# Binder mutations against large ribosomal subunit protein uL18c

The target is large ribosomal subunit protein uL18c: MINDIKQLHKRYRLLVHLSNNHVYAQIIDDLNNRTVLSVSTLTPQVKSKLSITCNKKAAELVGEYVAQQALNFGIRNVVFDRGRKLYHGKVEVLANSARSFGLKF

The starting minibinder is: GPPPPELPFYSEAEFNRYLREARRIIRRLLKKMKGKKLSEEEIDRAARIAAYFFLNKKYRHGMSSAKERRREMEKSAKRALEIILEVAEEKANQ

Predicted structure:
Amino acid sequence: MINDIKQLHKRYRLLVHLSNNHVYAQIIDDLNNRTVLSVSTLTPQVKSKLSITCNKKAAELVGEYVAQQALNFGIRNVVFDRGRKLYHGKVEVLANSARSFGLKF
Amino acid sequence: GPPPPELPFYSEAEFNRYLREARRIIRRLLKKMKGKKLSEEEIDRAARIAAYFFLNKKYRHGMSSAKERRREMEKSAKRALEIILEVAEEKANQ
């Protein structure tokens, strides 16, 4: 029998979504089909630190804050989900920021 | 189901106060750890994580005394430093 304990590392998914004006990041619990955490450039704590909400600096800050929220809820391991976006630009900046603040993916 | 929890509110000034305290503790802890080195950027990230942990505890669960506050900041700094040391080690192994 194969031990499925390592499959528990795939329970949470970091989903990134970019709109014209905002950056969004969610932690999804794929076991229960629920959003666990949501941080975006509309989140007051994030928005208060930004003048422009759709650039690389905004993505970096969203990455830092989504990692902080995940850590506060005991989530370290996620699967990174860029949606249909390429892994460069703002998506890459967000991912690198989240990794540097302790998320593993 | 229930909506995701919101980020706890705290001012920039309050965050920066705990950031400075966390940084001092992290430098002290790191100095005691032979063979461990972190860049200034990594120390800053550890300090920020520690401040985030502490403020989350303070605003969601409260702090009843100065002794409890000091103990919780120390715990937050230790956990944050451990996380950043792991991140640094993983990056070095790439």

All structures and binding changes here are computed predictions, not measurements.

1. Is the N56H, I83E mutant a stronger binder than the starting design? No, it is predicted to be much weaker. Binder N56, in helix 2, originally rests against target N72, and binder I83, in helix 3, against target L71 and R76. The mutant cannot be placed reliably on the target. A charged glutamate may be a poor neighbour for leucine, but either mutation could be responsible. The starting design remains the template, the best design so far and the basis for the next mutant.

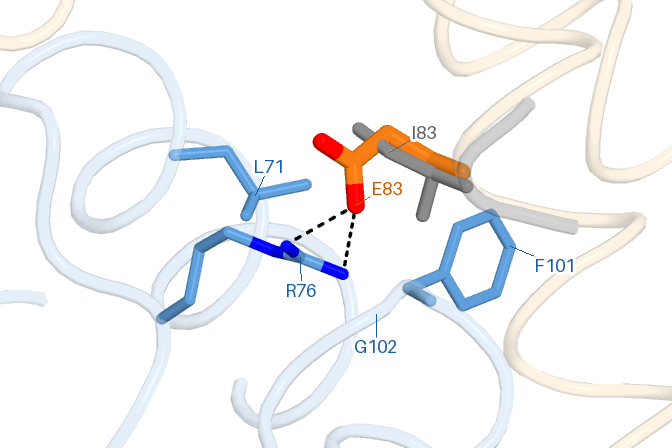
Binder I83E near target L71, R76, F101 and G102, with the old side chain gray, the new one orange and target residues blue. The close-ups each come from a single predicted structure, whose polar contacts are dashed; the discussion ignores those that don't recur across predictions.

2. Are Y10T and Y52D tolerated without loss of affinity? No, predicted affinity falls sharply. Binder Y10, in the N-terminal loop, lies against target Q45 and hydrogen-bonds to it through its backbone; threonine makes no lasting contact. In helix 2, binder Y52 hydrogen-bonds to target E64 and packs against E64, Y65 and Q68. Aspartate keeps the Q68 contact but bonds to target Q69 and N72, and the binder shifts. The new bonds apparently cannot make up for the missing tyrosines.

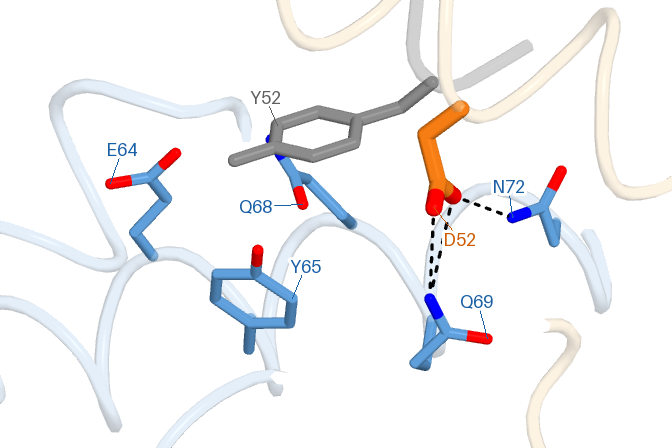
Binder Y52D with target E64, Y65, Q68, Q69 and N72.

3. Are R48Y and R79W bad news for binding? Yes, the prediction is very bad news. Binder R48, in helix 2, forms a salt bridge with target E64 and leans on F101, while binder R79, in helix 3, sits near the similarly charged target R76. No dependable bound structure emerges for the mutant. Losing the salt bridge may outweigh any relief from repulsion, or the bulky rings may not fit.

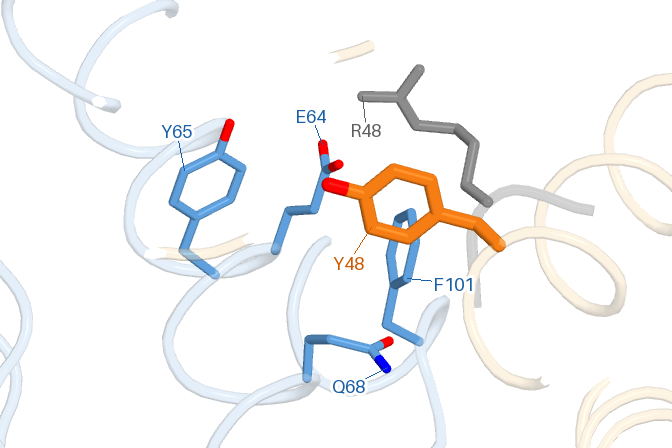
Binder R48Y with target E64, Y65, Q68 and F101.

4. What is the expected binding outcome of R48L with F53I? Probably greatly diminished binding. Both mutations lie in helix 2, where binder R48 pairs with target E64 and binder F53 covers target L71 and N72. The mutant's position on the target is uncertain. Leucine cannot form a salt bridge and isoleucine lacks a broad aromatic face, so both could contribute.

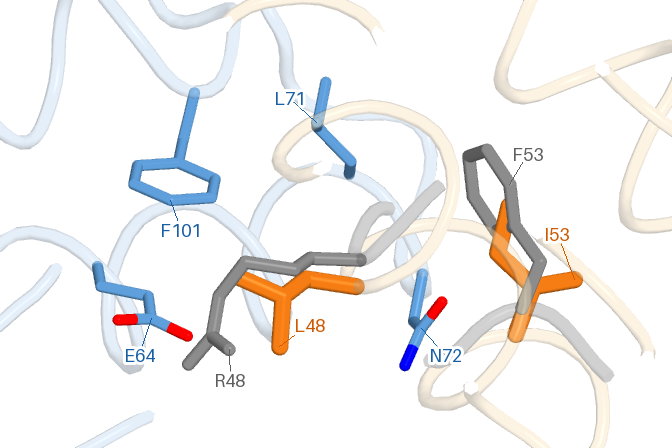
Binder R48L and F53I with target E64, L71, N72 and F101.

5. Is binding lost with E86I and E90Q? Yes, predicted binding declines steeply. In helix 3, binder E86 forms salt bridges with target R76 and K104, and binder E90 with K104. The neutral replacements only graze this basic patch, and binder I83 and P4 lose contact with target R76 and V36, respectively. This suggests that the patch needs negative charge opposite it.

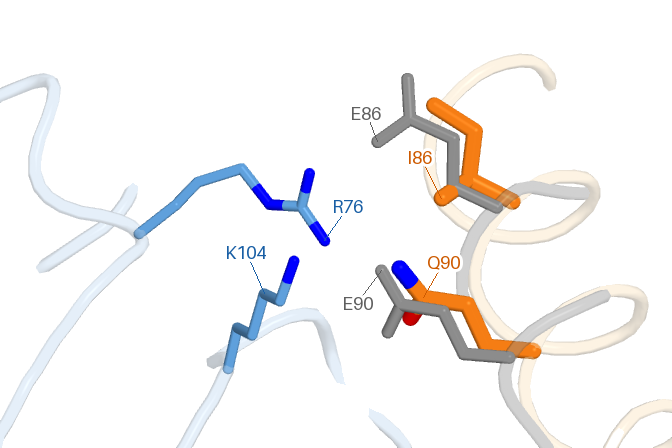
Binder E86I and E90Q with target R76 and K104.

6. Is the E86R, V87Q mutant a stronger binder? No, it is modelled as far weaker. In the template's helix 3, E86 pairs with target R76 and K104, while V87 only brushes target R99, S100 and G102. The mutant has no convincing bound arrangement. Repulsion between the new arginine and the basic patch is a plausible cause, although V87Q may also matter.

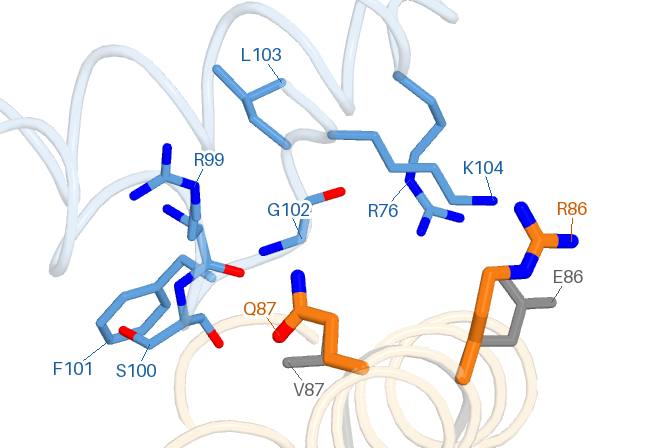
Binder V87Q and E86R, laid onto the template's pose, with target R76 and R99 through K104.

7. Are G1P and Y10V tolerated without loss of affinity? No, affinity is predicted to drop. Neither glycine nor proline at the binder's N-terminus holds on to the target. Further along the loop, valine loses the packing and backbone hydrogen bond that Y10 makes with target Q45. The binder shifts and its loop contacts rearrange, with binder P5 moving from target F73 to Y65. Tyrosine may help position the loop in a way that beta-branched valine and threonine cannot.

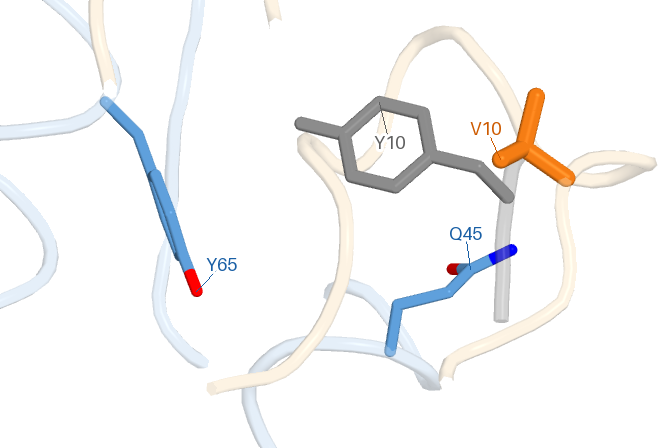
Binder Y10V with target Q45 and Y65.

8. Are P5G and I84Q bad news for binding? No, they are predicted to be good news. In the binder's loop, P5 rests on target F73, whereas glycine only skims target L37 and Q69. In helix 3, binder I84 hardly reaches target S100, but glutamine hydrogen-bonds to its backbone. Binder F9 also gains contact with target P44, while binder P4 leaves target V36. The new bond, a more flexible loop or both may explain the gain. This mutant becomes the template.

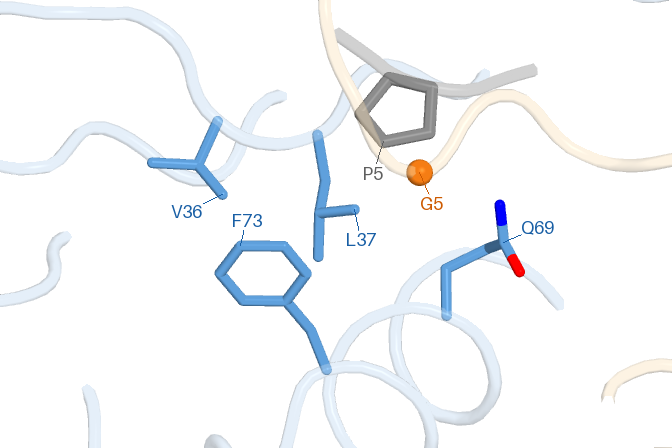
Binder P5G with target V36, L37, Q69 and F73.

9. What is the expected binding outcome of Y10T with R45V? Probably much weaker binding. Threonine again gives up the loop contacts that binder Y10 makes with target Q45, although the backbone of binder L7 now bonds there. In helix 2, binder R45 lies across target S100 and F101, while the shorter valine reaches only F101. Binder Q84 loses its bond to target S100, and binder F9 leaves target P44, so the cost may be spread across the interface.

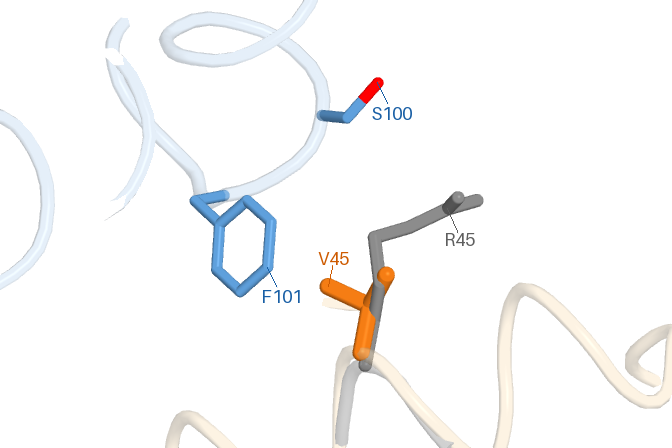
Binder R45V with target S100 and F101.

10. Is binding lost with V87S and K91T? Yes, computed binding declines heavily. In helix 3, binder V87 sits against target S100 in the current template; serine trades this for a hydrogen bond to the backbone of target R99. Binder K91 has only a glancing contact with target S100, and threonine has none that persists. Nonpolar packing at position 87 may be worth more than the new bond, but these small contact changes do not fully explain so large a loss.

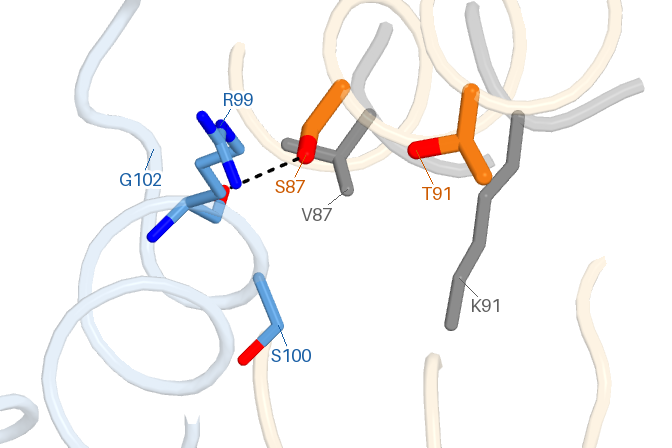
Binder V87S and K91T with target R99, S100 and G102.

11. Is the R48F, V87Q mutant a stronger binder? No, it is expected to be much weaker. Binder R48, though close to the positive target K49, bridges to E64 and contacts F101, and binder V87 meets target S100. The mutant cannot be positioned with confidence. Phenylalanine, like tyrosine and leucine, offers target E64 no countercharge. That points to a need for the salt bridge, though each of these replacements comes with a second mutation.

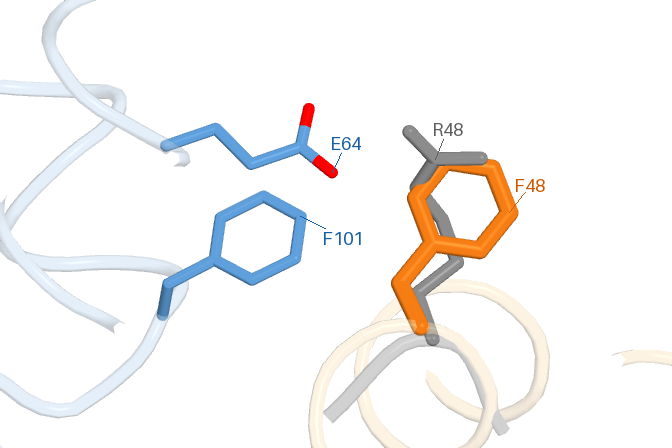
Binder R48F, laid onto the template's pose, with target E64 and F101.

12. Are L7I and I49L tolerated without loss of affinity? Yes, and predicted affinity even improves. In the binder's loop, isoleucine keeps the contacts of L7 with target T43, Q45, Y65 and Q69 and adds V39. In helix 2, binder I49 packs against target F101, while leucine also reaches Q68 and L71. Binder F9 gains target S48 as well. Both swaps preserve size and hydrophobicity, so altered branching probably improves the fit at one or both sites. This mutant becomes the template.

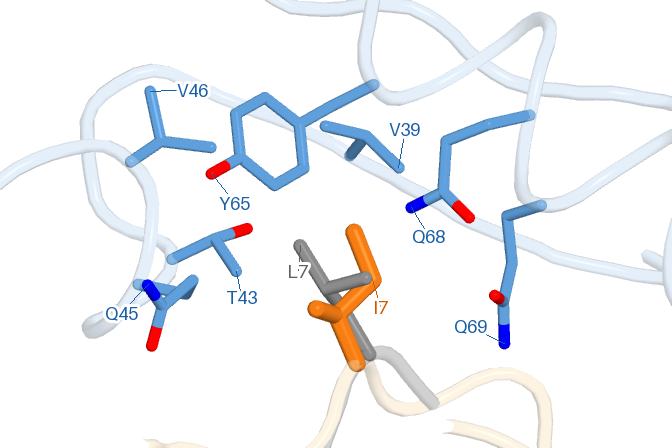
Binder L7I with target V39, T43, Q45, V46, Y65, Q68 and Q69.

13. Are I7S and I83Y bad news for binding? Yes, a large loss is predicted. Serine exchanges the broad packing of binder I7 for a hydrogen bond to target Q69, and nearby binder F9 loses target P44, Q45 and S48. In helix 3, tyrosine keeps the contact of binder I83 with target L71 and adds R76. The missing hydrophobic anchor in the loop therefore seems the likelier cause, though it is not tested alone.

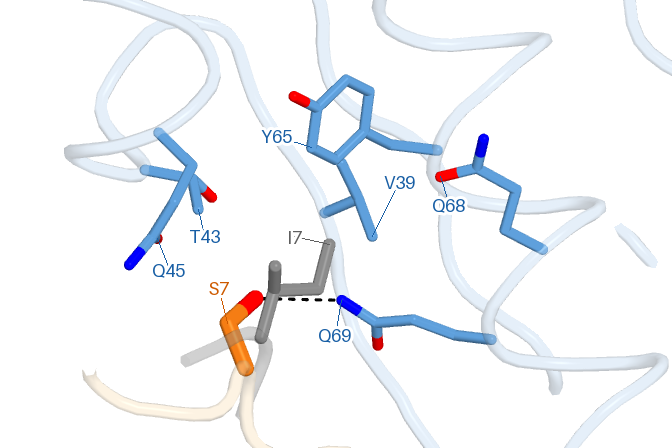
Binder I7S with target V39, T43, Q45, Y65, Q68 and Q69.

14. What is the expected binding outcome of Y52T with I83L? Probably diminished binding. In helix 2, threonine touches and hydrogen-bonds to target Q68 but lacks the contacts of binder Y52 with target E64 and Y65. At binder position 83, leucine meets target R76 instead of L71. In the loop, binder I7 also loses target T43 and Q45. Like aspartate, threonine may be too short to span the surface that tyrosine covers.

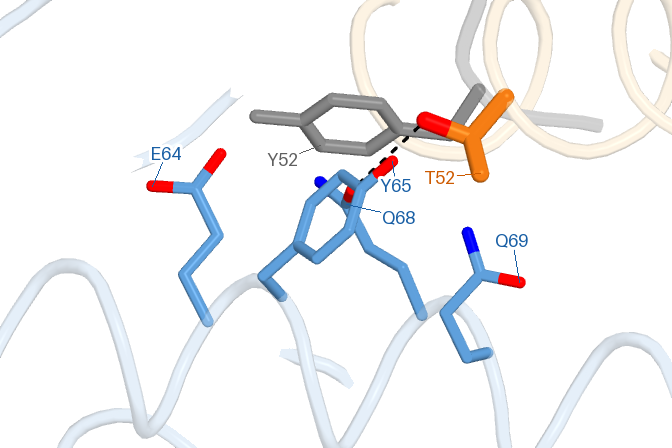
Binder Y52T with target E64, Y65, Q68 and Q69.

15. Is binding lost with Y52L and E90Q? Yes, modelled binding declines greatly. Leucine at binder position 52 retains only target Q68, without the tyrosine's hydrogen bond to E64 or its packing against E64 and Y65. In helix 3, glutamine reduces the salt bridge between binder E90 and target K104 to a faint contact. Hydrophobicity alone seems insufficient at position 52, although the lost charge may account for much of the decline.

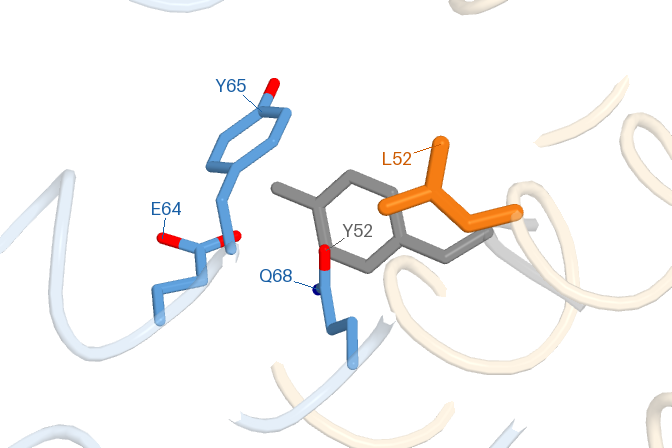
Binder Y52L with target E64, Y65 and Q68.

16. Is the F53K, R79M mutant a stronger binder? No, it is predicted to be weaker. Binder F53, in helix 2, lies over target L71 and N72, whereas lysine scarcely reaches N72. In this template, R79 in helix 3 hydrogen-bonds to the backbone of target L71; methionine cannot donate that bond and makes no stable contact. Binder I83 also leaves target L71, so a looser hold around that leucine is a reasonable explanation, despite a regained salt bridge between binder E86 and target K104.

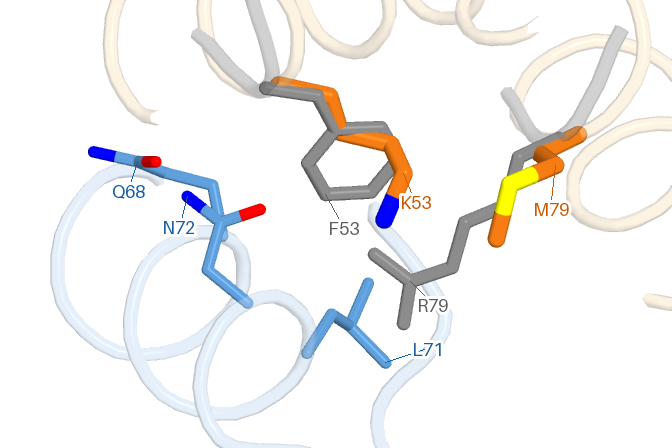
Binder F53K and R79M with target Q68, L71 and N72.

The best design overall is mutant 12, which carries P5G, L7I, I49L and I84Q and is predicted to bind far better than the starting design.

Its sequence is: GPPPGEIPFYSEAEFNRYLREARRIIRRLLKKMKGKKLSEEEIDRAARLAAYFFLNKKYRHGMSSAKERRREMEKSAKRALEIQLEVAEEKANQ

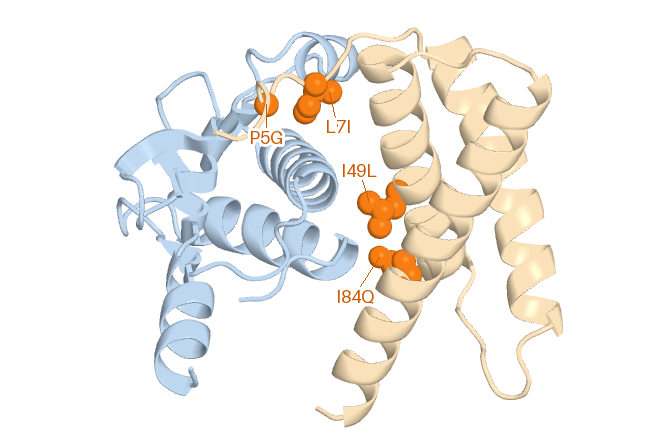
The whole final complex, with the target pale blue, the binder pale orange and the side chains that differ from the start as orange spheres.

Because the mutations come in pairs, what the target wants at any single position is an inference. In the binder's loop, the predictions favor hydrophobic I7 against target V39, T43 and Y65, and Y10 beside target Q45, with binder F9 packing nearby. In helix 2, they favor positive R48 and the ring and hydroxyl of Y52, both engaging target E64. Nonpolar L49 and aromatic F53 complete that face of the binder, together covering target Q68, L71, N72 and F101.

In helix 3, the predictions favor acidic E86 and E90 opposite target R76 and K104, nonpolar I83 and V87 against target L71 and S100, and the hydrogen-bond donors R79 and Q84 reaching the target's backbone. They disfavor removing or reversing the salt-bridge charges, replacing the interface's aromatic rings, and trading close packing for a short polar side chain, even when that side chain gains a hydrogen bond.